Q: What surface of the target, a YqaI-like protein from Bacillaceae, does this nanobody cover?

A: The modelled site is a patch of beta strands and adjoining loops, mixing hydrophobic side chains, acidic ones and exposed backbone. All structures and binding effects here are computed, not measured, and may be mistaken.

Q: The target sequence is: MRDHPVIEQINRTGFPNMISQPVHAGIDYFGSEILAGDEIVIDENTGEVVLKENLEDYLVEVYEFRFTTAE

The starting nanobody is: QVQLQESGGGLEQPGGSLRLSCATSGVTGEIIAMGWYRQAPGKQRELVATFDSDDRTDYADFVEGRFTISRDNAKNTVYLQMNGLRPEDTAVYYCHALIRYGGLPIGFDYWGQGTQVTVSS

Predicted starting complex, target first:
Amino acid sequence: MRDHPVIEQINRTGFPNMISQPVHAGIDYFGSEILAGDEIVIDENTGEVVLKENLEDYLVEVYEFRFTTAE
Amino acid sequence: QVQLQESGGGLEQPGGSLRLSCATSGVTGEIIAMGWYRQAPGKQRELVATFDSDDRTDYADFVEGRFTISRDNAKNTVYLQMNGLRPEDTAVYYCHALIRYGGLPIGFDYWGQGTQVTVSS
Repeated sequence: MRDHPVIEQINRTGFPNMISQPVHAGIDYFGSEILAGDEIVIDENTGEVVLKENLEDYLVEVYEFRFTTAE
Repeated sequence: QVQLQESGGGLEQPGGSLRLSCATSGVTGEIIAMGWYRQAPGKQRELVATFDSDDRTDYADFVEGRFTISRDNAKNTVYLQMNGLRPEDTAVYYCHALIRYGGLPIGFDYWGQGTQVTVSS
């Protein structure tokens, strides 16, 4: 069974500019940085990736959802 | 959404040939690898052949030059030409795709439903 590629672990010694930086997994639809361990949503219909925290904004923008209260 | 559709399986005699096809539809990410796996009853699923996005191919040792993987980029279709079939090639053959979204460093696996290849003893 073929394993998925994984970003190489950042060496904690010998490479000064990489030790203190978080591992970046990419950017979401809104340009927010995605870090390892972040919760994400993939819209397979559009191919877009969104941080879970940005999902409601994405639904409003792309699918024209309306969020409201039932009165 | 992503669908992998295998075809071309069937019953064949030892020494015979089959050509498997796998058509991909509903893909909105980047396909970074495609290939074939197989699973015989009571055995673990095992790699047969793959392509990556650099057109590098990889074959399992048991293939012994008998199978050839190829692709038609315009159709997002991968083929497995199987020659010199043997009874031990009897298995369900699965199409596999590794698809990456949004520049993420890892891809996600997608599997077809499988096509049965049976080589009579």

Numbering runs sequentially along each chain, without an antibody scheme. What does P105N in the binder's CDR3 do?

A: The start has no reliable pose, so P105 has no contacts to describe. The candidate ranks higher and becomes the best design so far. N105 hydrogen-bonds to the backbone of target H24, rests against A25 and pairs backbone to backbone with it. Proline lacks an amide hydrogen, so replacing it probably allows this strand-like pairing.

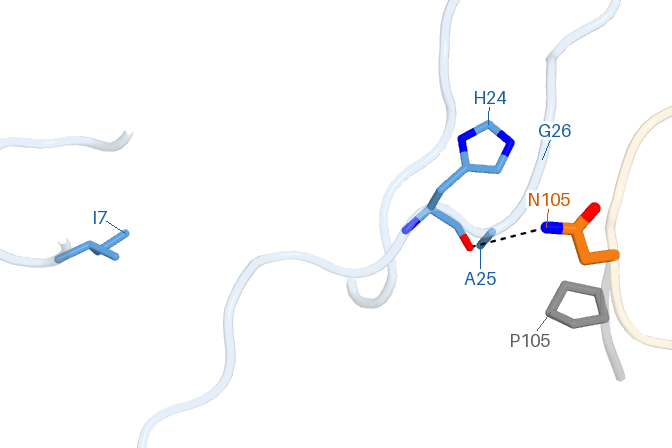
P105N near target H24, A25 and G26, with the old side chain gray, the new one orange and target residues blue. Each close-up shows one of several predicted models, with close polar atoms joined by dashes; the text goes by what most predictions agree on, which may be fewer bonds.

Q: What about G29M in CDR1, where glycine grazes target G47?

A: The rank holds steady, and glycine stays. M29 lies against G47 and the pose shifts. Binder T28 trades its contacts with target N45 and the E44 and G47 backbone for a bond to the N45 backbone, while binder Y101 gains a hydrogen bond to E44. Gains and losses seem to cancel.

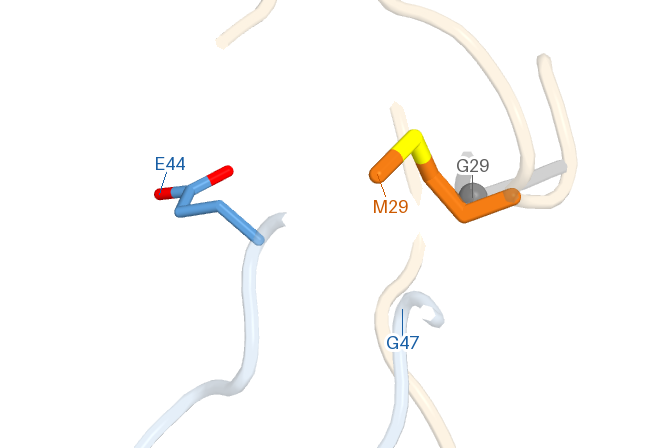
G29M near target E44 and G47, with the old binder laid onto the new pose.

Q: And T28N? That CDR1 threonine hydrogen-bonds to the backbone of target E44 and G47 and touches E44 and N45.

A: It ranks about the same. N28 touches the same residues and bonds to the E44 and N45 backbone, so another short polar group apparently serves.

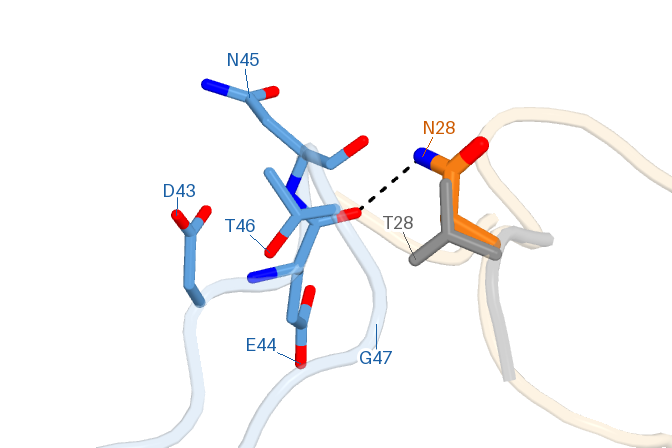
T28N beside target E44, N45 and G47.

Q: CDR3's L104 sits against target I34, I40 and V49. How does L104M fare?

A: There is no real change in rank. Methionine keeps those contacts and adds target A25, suggesting that a flexible hydrophobic chain fits as well as leucine.

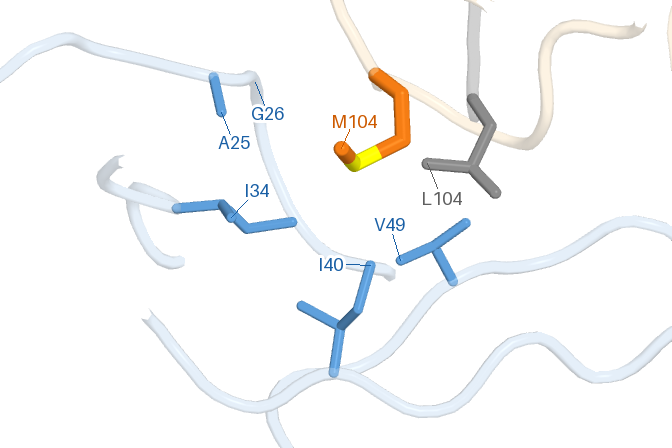
L104M among target A25, I34, I40 and V49.

Q: What of T28Q, at the threonine bonded to the target's E44 and G47 backbone?

A: This ranks lower. Q28 touches target E44, N45 and T46 but makes no backbone hydrogen bonds. It is probably too long to place its amide where threonine and asparagine put their polar groups.

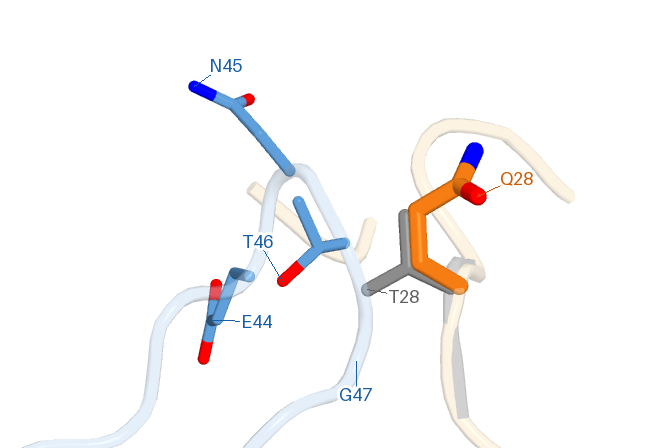
T28Q near target E44 to G47, with the old binder laid onto the new pose.

Q: And L104I, at the leucine contacting target I34, I40 and V49?

A: The candidate ranks far lower, with no dependable pose. Isoleucine branches next to the backbone, unlike leucine and methionine, and may fit this hydrophobic patch poorly.

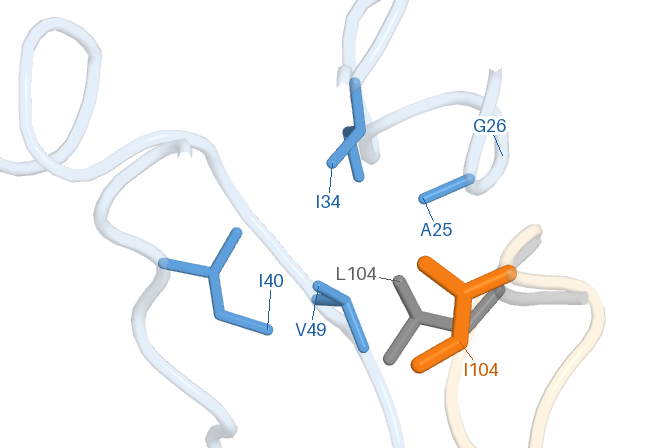
L104I laid onto the earlier pose, near target I34, I40 and V49.

Q: G103 in CDR3 pairs its backbone with target I27. What happens with G103Y?

A: It ranks lower. The pairing is gone, and tyrosine only brushes target A25, G26 and I27. A side chain may disturb the close backbone approach.

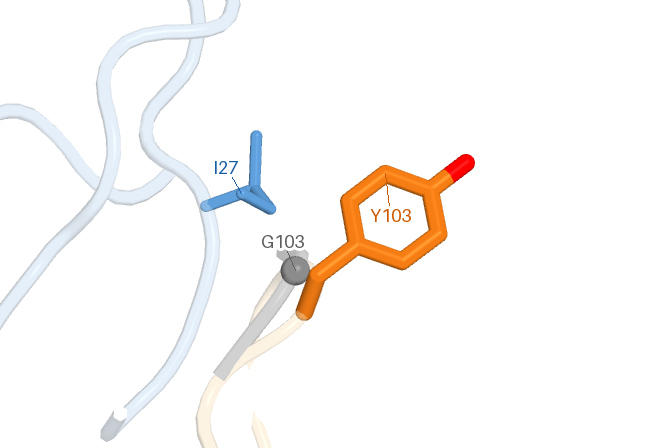
G103Y beside target I27.

Q: How about N105R, where asparagine bonds to the backbone of target H24 and A25?

A: The two rank alike, and asparagine stays. Arginine keeps both bonds and lies along H24, A25 and G26. Backbone pairing likely matters more here than extra side-chain contact.

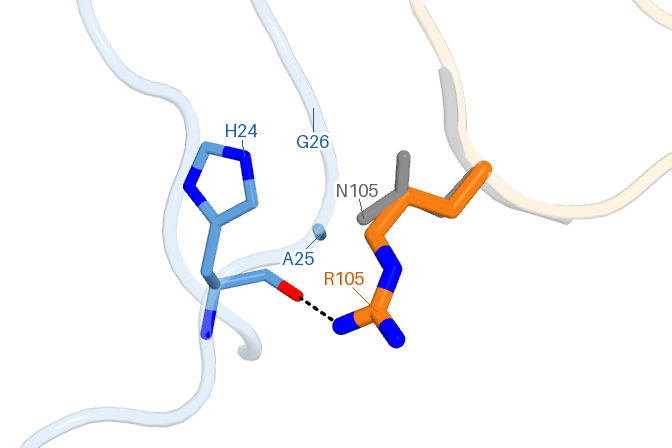
N105R alongside target H24, A25 and G26.

Q: What does G29Q do to the glycine that skims target G47?

A: It drops the design to a lower rank. Q29 touches G47 and bonds to the target's T46 backbone, and binder Y101 bonds to E44, but binder T28 loses its N45 contact and G47 bond. Methionine disturbs T28 too without a penalty, so the contacts leave this unexplained.

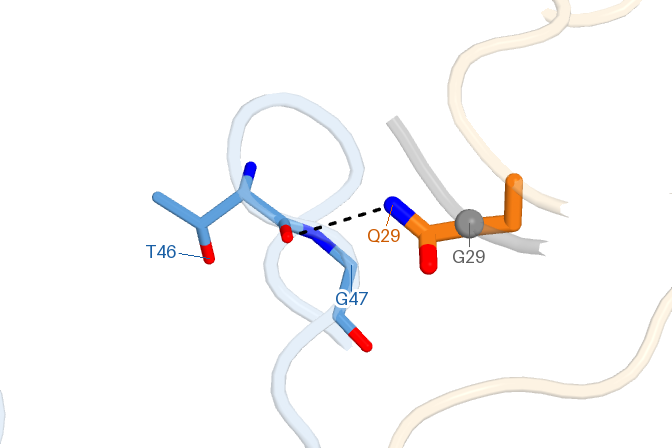
G29Q near target T46 and G47.

Q: CDR3's Y101 lies against target I42, E44 and G47. What about Y101T?

A: The rank is far lower, and no pose is trustworthy. Threonine is probably too short to span that surface.

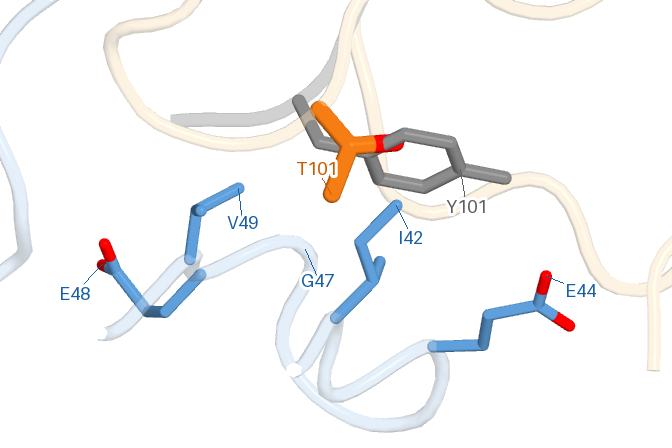
Y101T laid onto the earlier pose, near target I42, E44 and G47.

Q: And G29S, at the glycine just touching target G47?

A: The rank is essentially unchanged. Serine also only grazes G47, so it appears to add little.

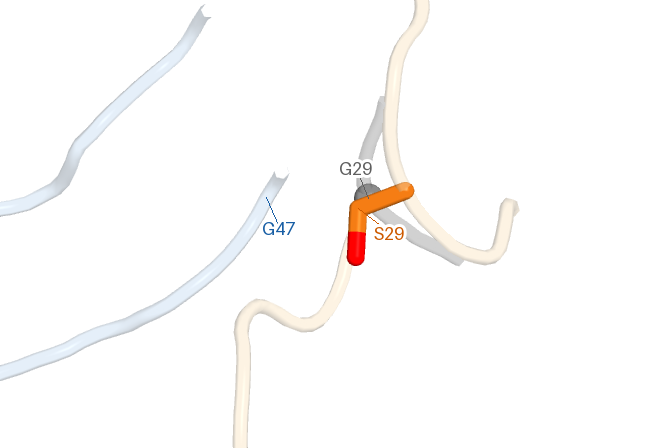
G29S beside target G47.

Q: How does Y101K compare with the tyrosine on target I42, E44 and G47?

A: It ranks level, so tyrosine stays. Lysine reaches I42 and G47 and forms a salt bridge with E44, which binder Y110 now touches too. Length and charge may make up for the lost ring.

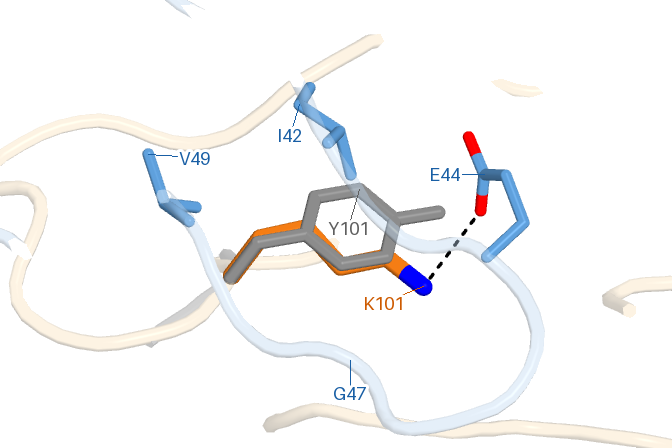
Y101K near target I42, E44 and G47.

Q: What about G103A, at the glycine paired with target I27?

A: Alanine ranks lower, although it keeps the backbone bond and adds contact with I27. The contacts do not explain this; perhaps the loop needs a conformation that favors glycine.

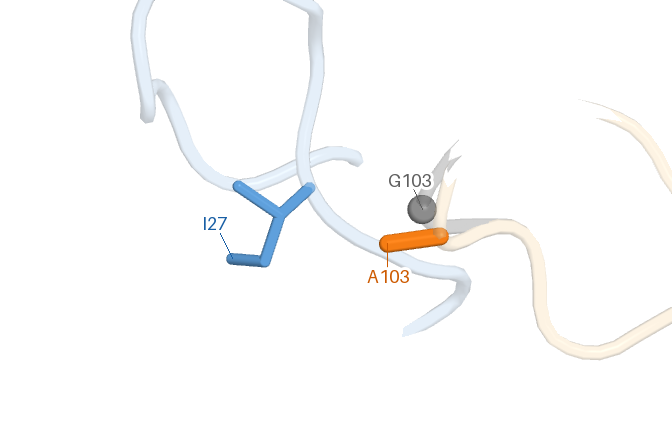
G103A beside target I27.

Q: Its neighbor G102 pairs with the backbone of target G47. What does G102L give?

A: A lower rank, and no settled pose. Leucine may crowd the spot where the backbones meet.

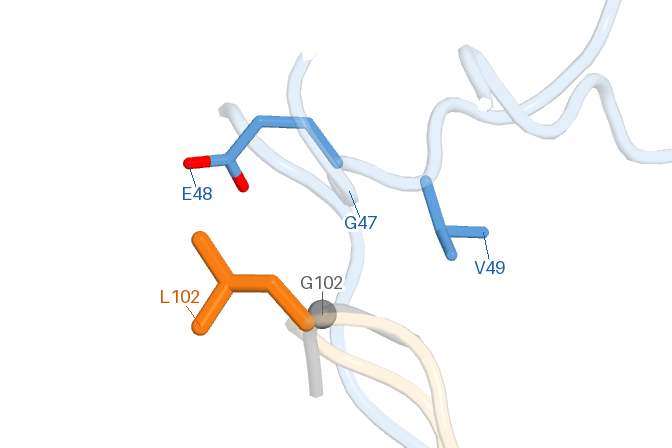
G102L laid onto the earlier pose, near target G47, E48 and V49.

Q: And Y101H, replacing the ring on target I42, E44 and G47?

A: It ranks much lower, leaving the pose uncertain. Histidine is shorter than tyrosine or lysine, so reach seems to count for more than simply having a ring.

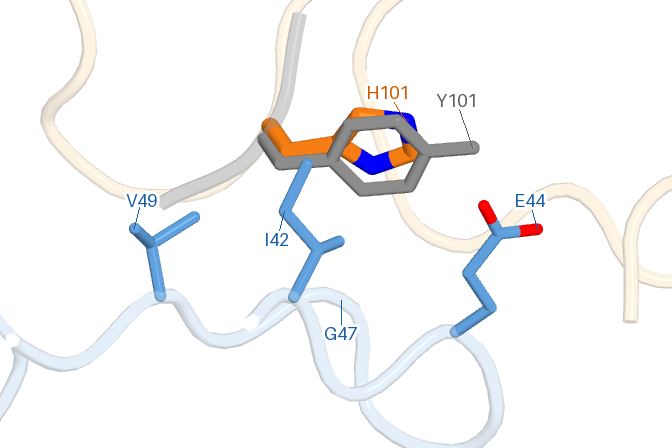
Y101H near target I42, E44, G47 and V49.

Q: What about Y101W, at that same contact with target I42, E44 and G47?

A: This candidate ranks higher and is now the best design so far, carrying P105N+Y101W. Tryptophan touches the same residues, and its broader ring plausibly covers them more fully.

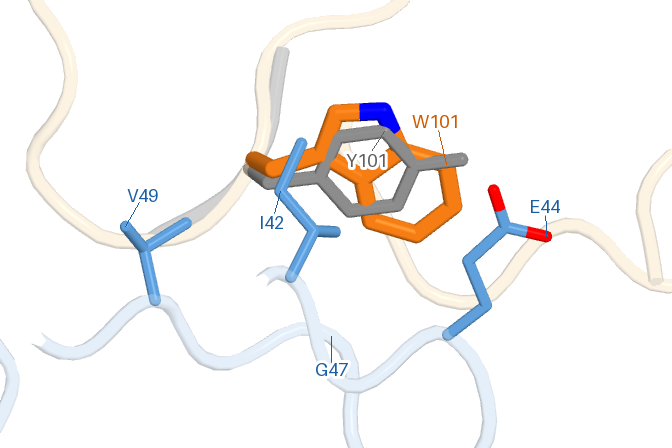
Y101W near target I42, E44, G47 and V49.

Q: A33 in CDR1 has no lasting target contact. What does A33L do?

A: The rank barely moves, and alanine stays. Leucine makes no stable contact either, presumably being too far from the target.

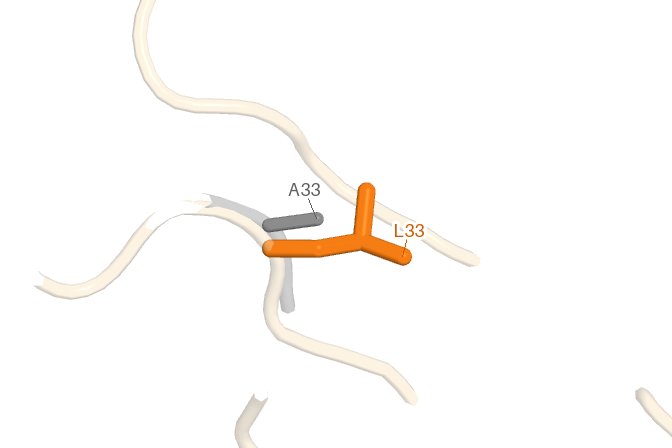
A33L, with no target residue close enough to draw.

Q: With W101 present, how does G103A fare at the glycine paired with target I27?

A: It ranks lower here too. Alanine keeps the backbone bond and touches I27, but the pose shifts, consistent with a loop that prefers glycine.

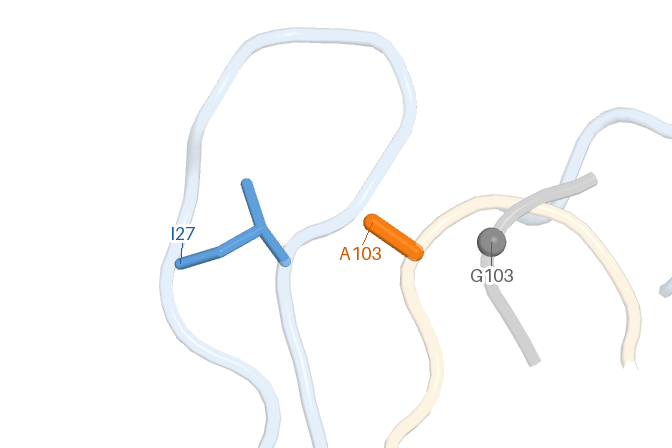
G103A next to target I27.

Q: And I106Y, at a CDR3 isoleucine with no consistent target contact?

A: Tyrosine ranks higher and is carried forward. It only brushes target A25 and I40, which hardly accounts for the gain; it might help support the loop's shape.

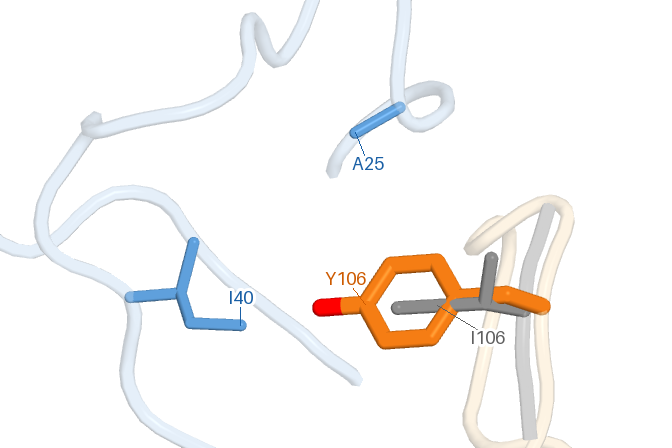
I106Y near target A25 and I40.

Q: Which design comes out best overall?

A: Y101W+P105N+I106Y ranks far higher than the start and has a confidently predicted interface. Its sequence is: QVQLQESGGGLEQPGGSLRLSCATSGVTGEIIAMGWYRQAPGKQRELVATFDSDDRTDYADFVEGRFTISRDNAKNTVYLQMNGLRPEDTAVYYCHALIRWGGLNYGFDYWGQGTQVTVSS

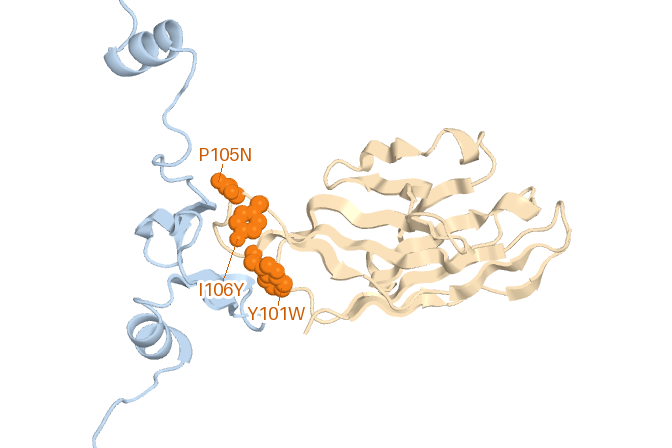
The final complex, with the target pale blue, the binder pale orange and side chains that differ from the start as orange spheres.

Q: What does this target want from a binder?

A: The predictions favor a CDR3 that pairs its backbone with the target's strand edges: binder G102 with target G47, G103 with I27, and N105 with A25. Both glycines are best kept, and position 105 takes asparagine or arginine rather than proline.

Around that pairing, they favor a long side chain at binder 101, preferably tryptophan, over target I42, E44 and G47, and leucine or methionine at 104 against target I34, I40 and V49. Binder F108 also rests on target I42, and tyrosine is preferred to isoleucine at 106. In CDR1, a short polar residue at 28 bonds to the backbone around target E44.

They disfavor threonine or histidine at binder 101, isoleucine at 104, and glutamine at 28 or 29. Added contacts alone do not promise stronger predicted binding.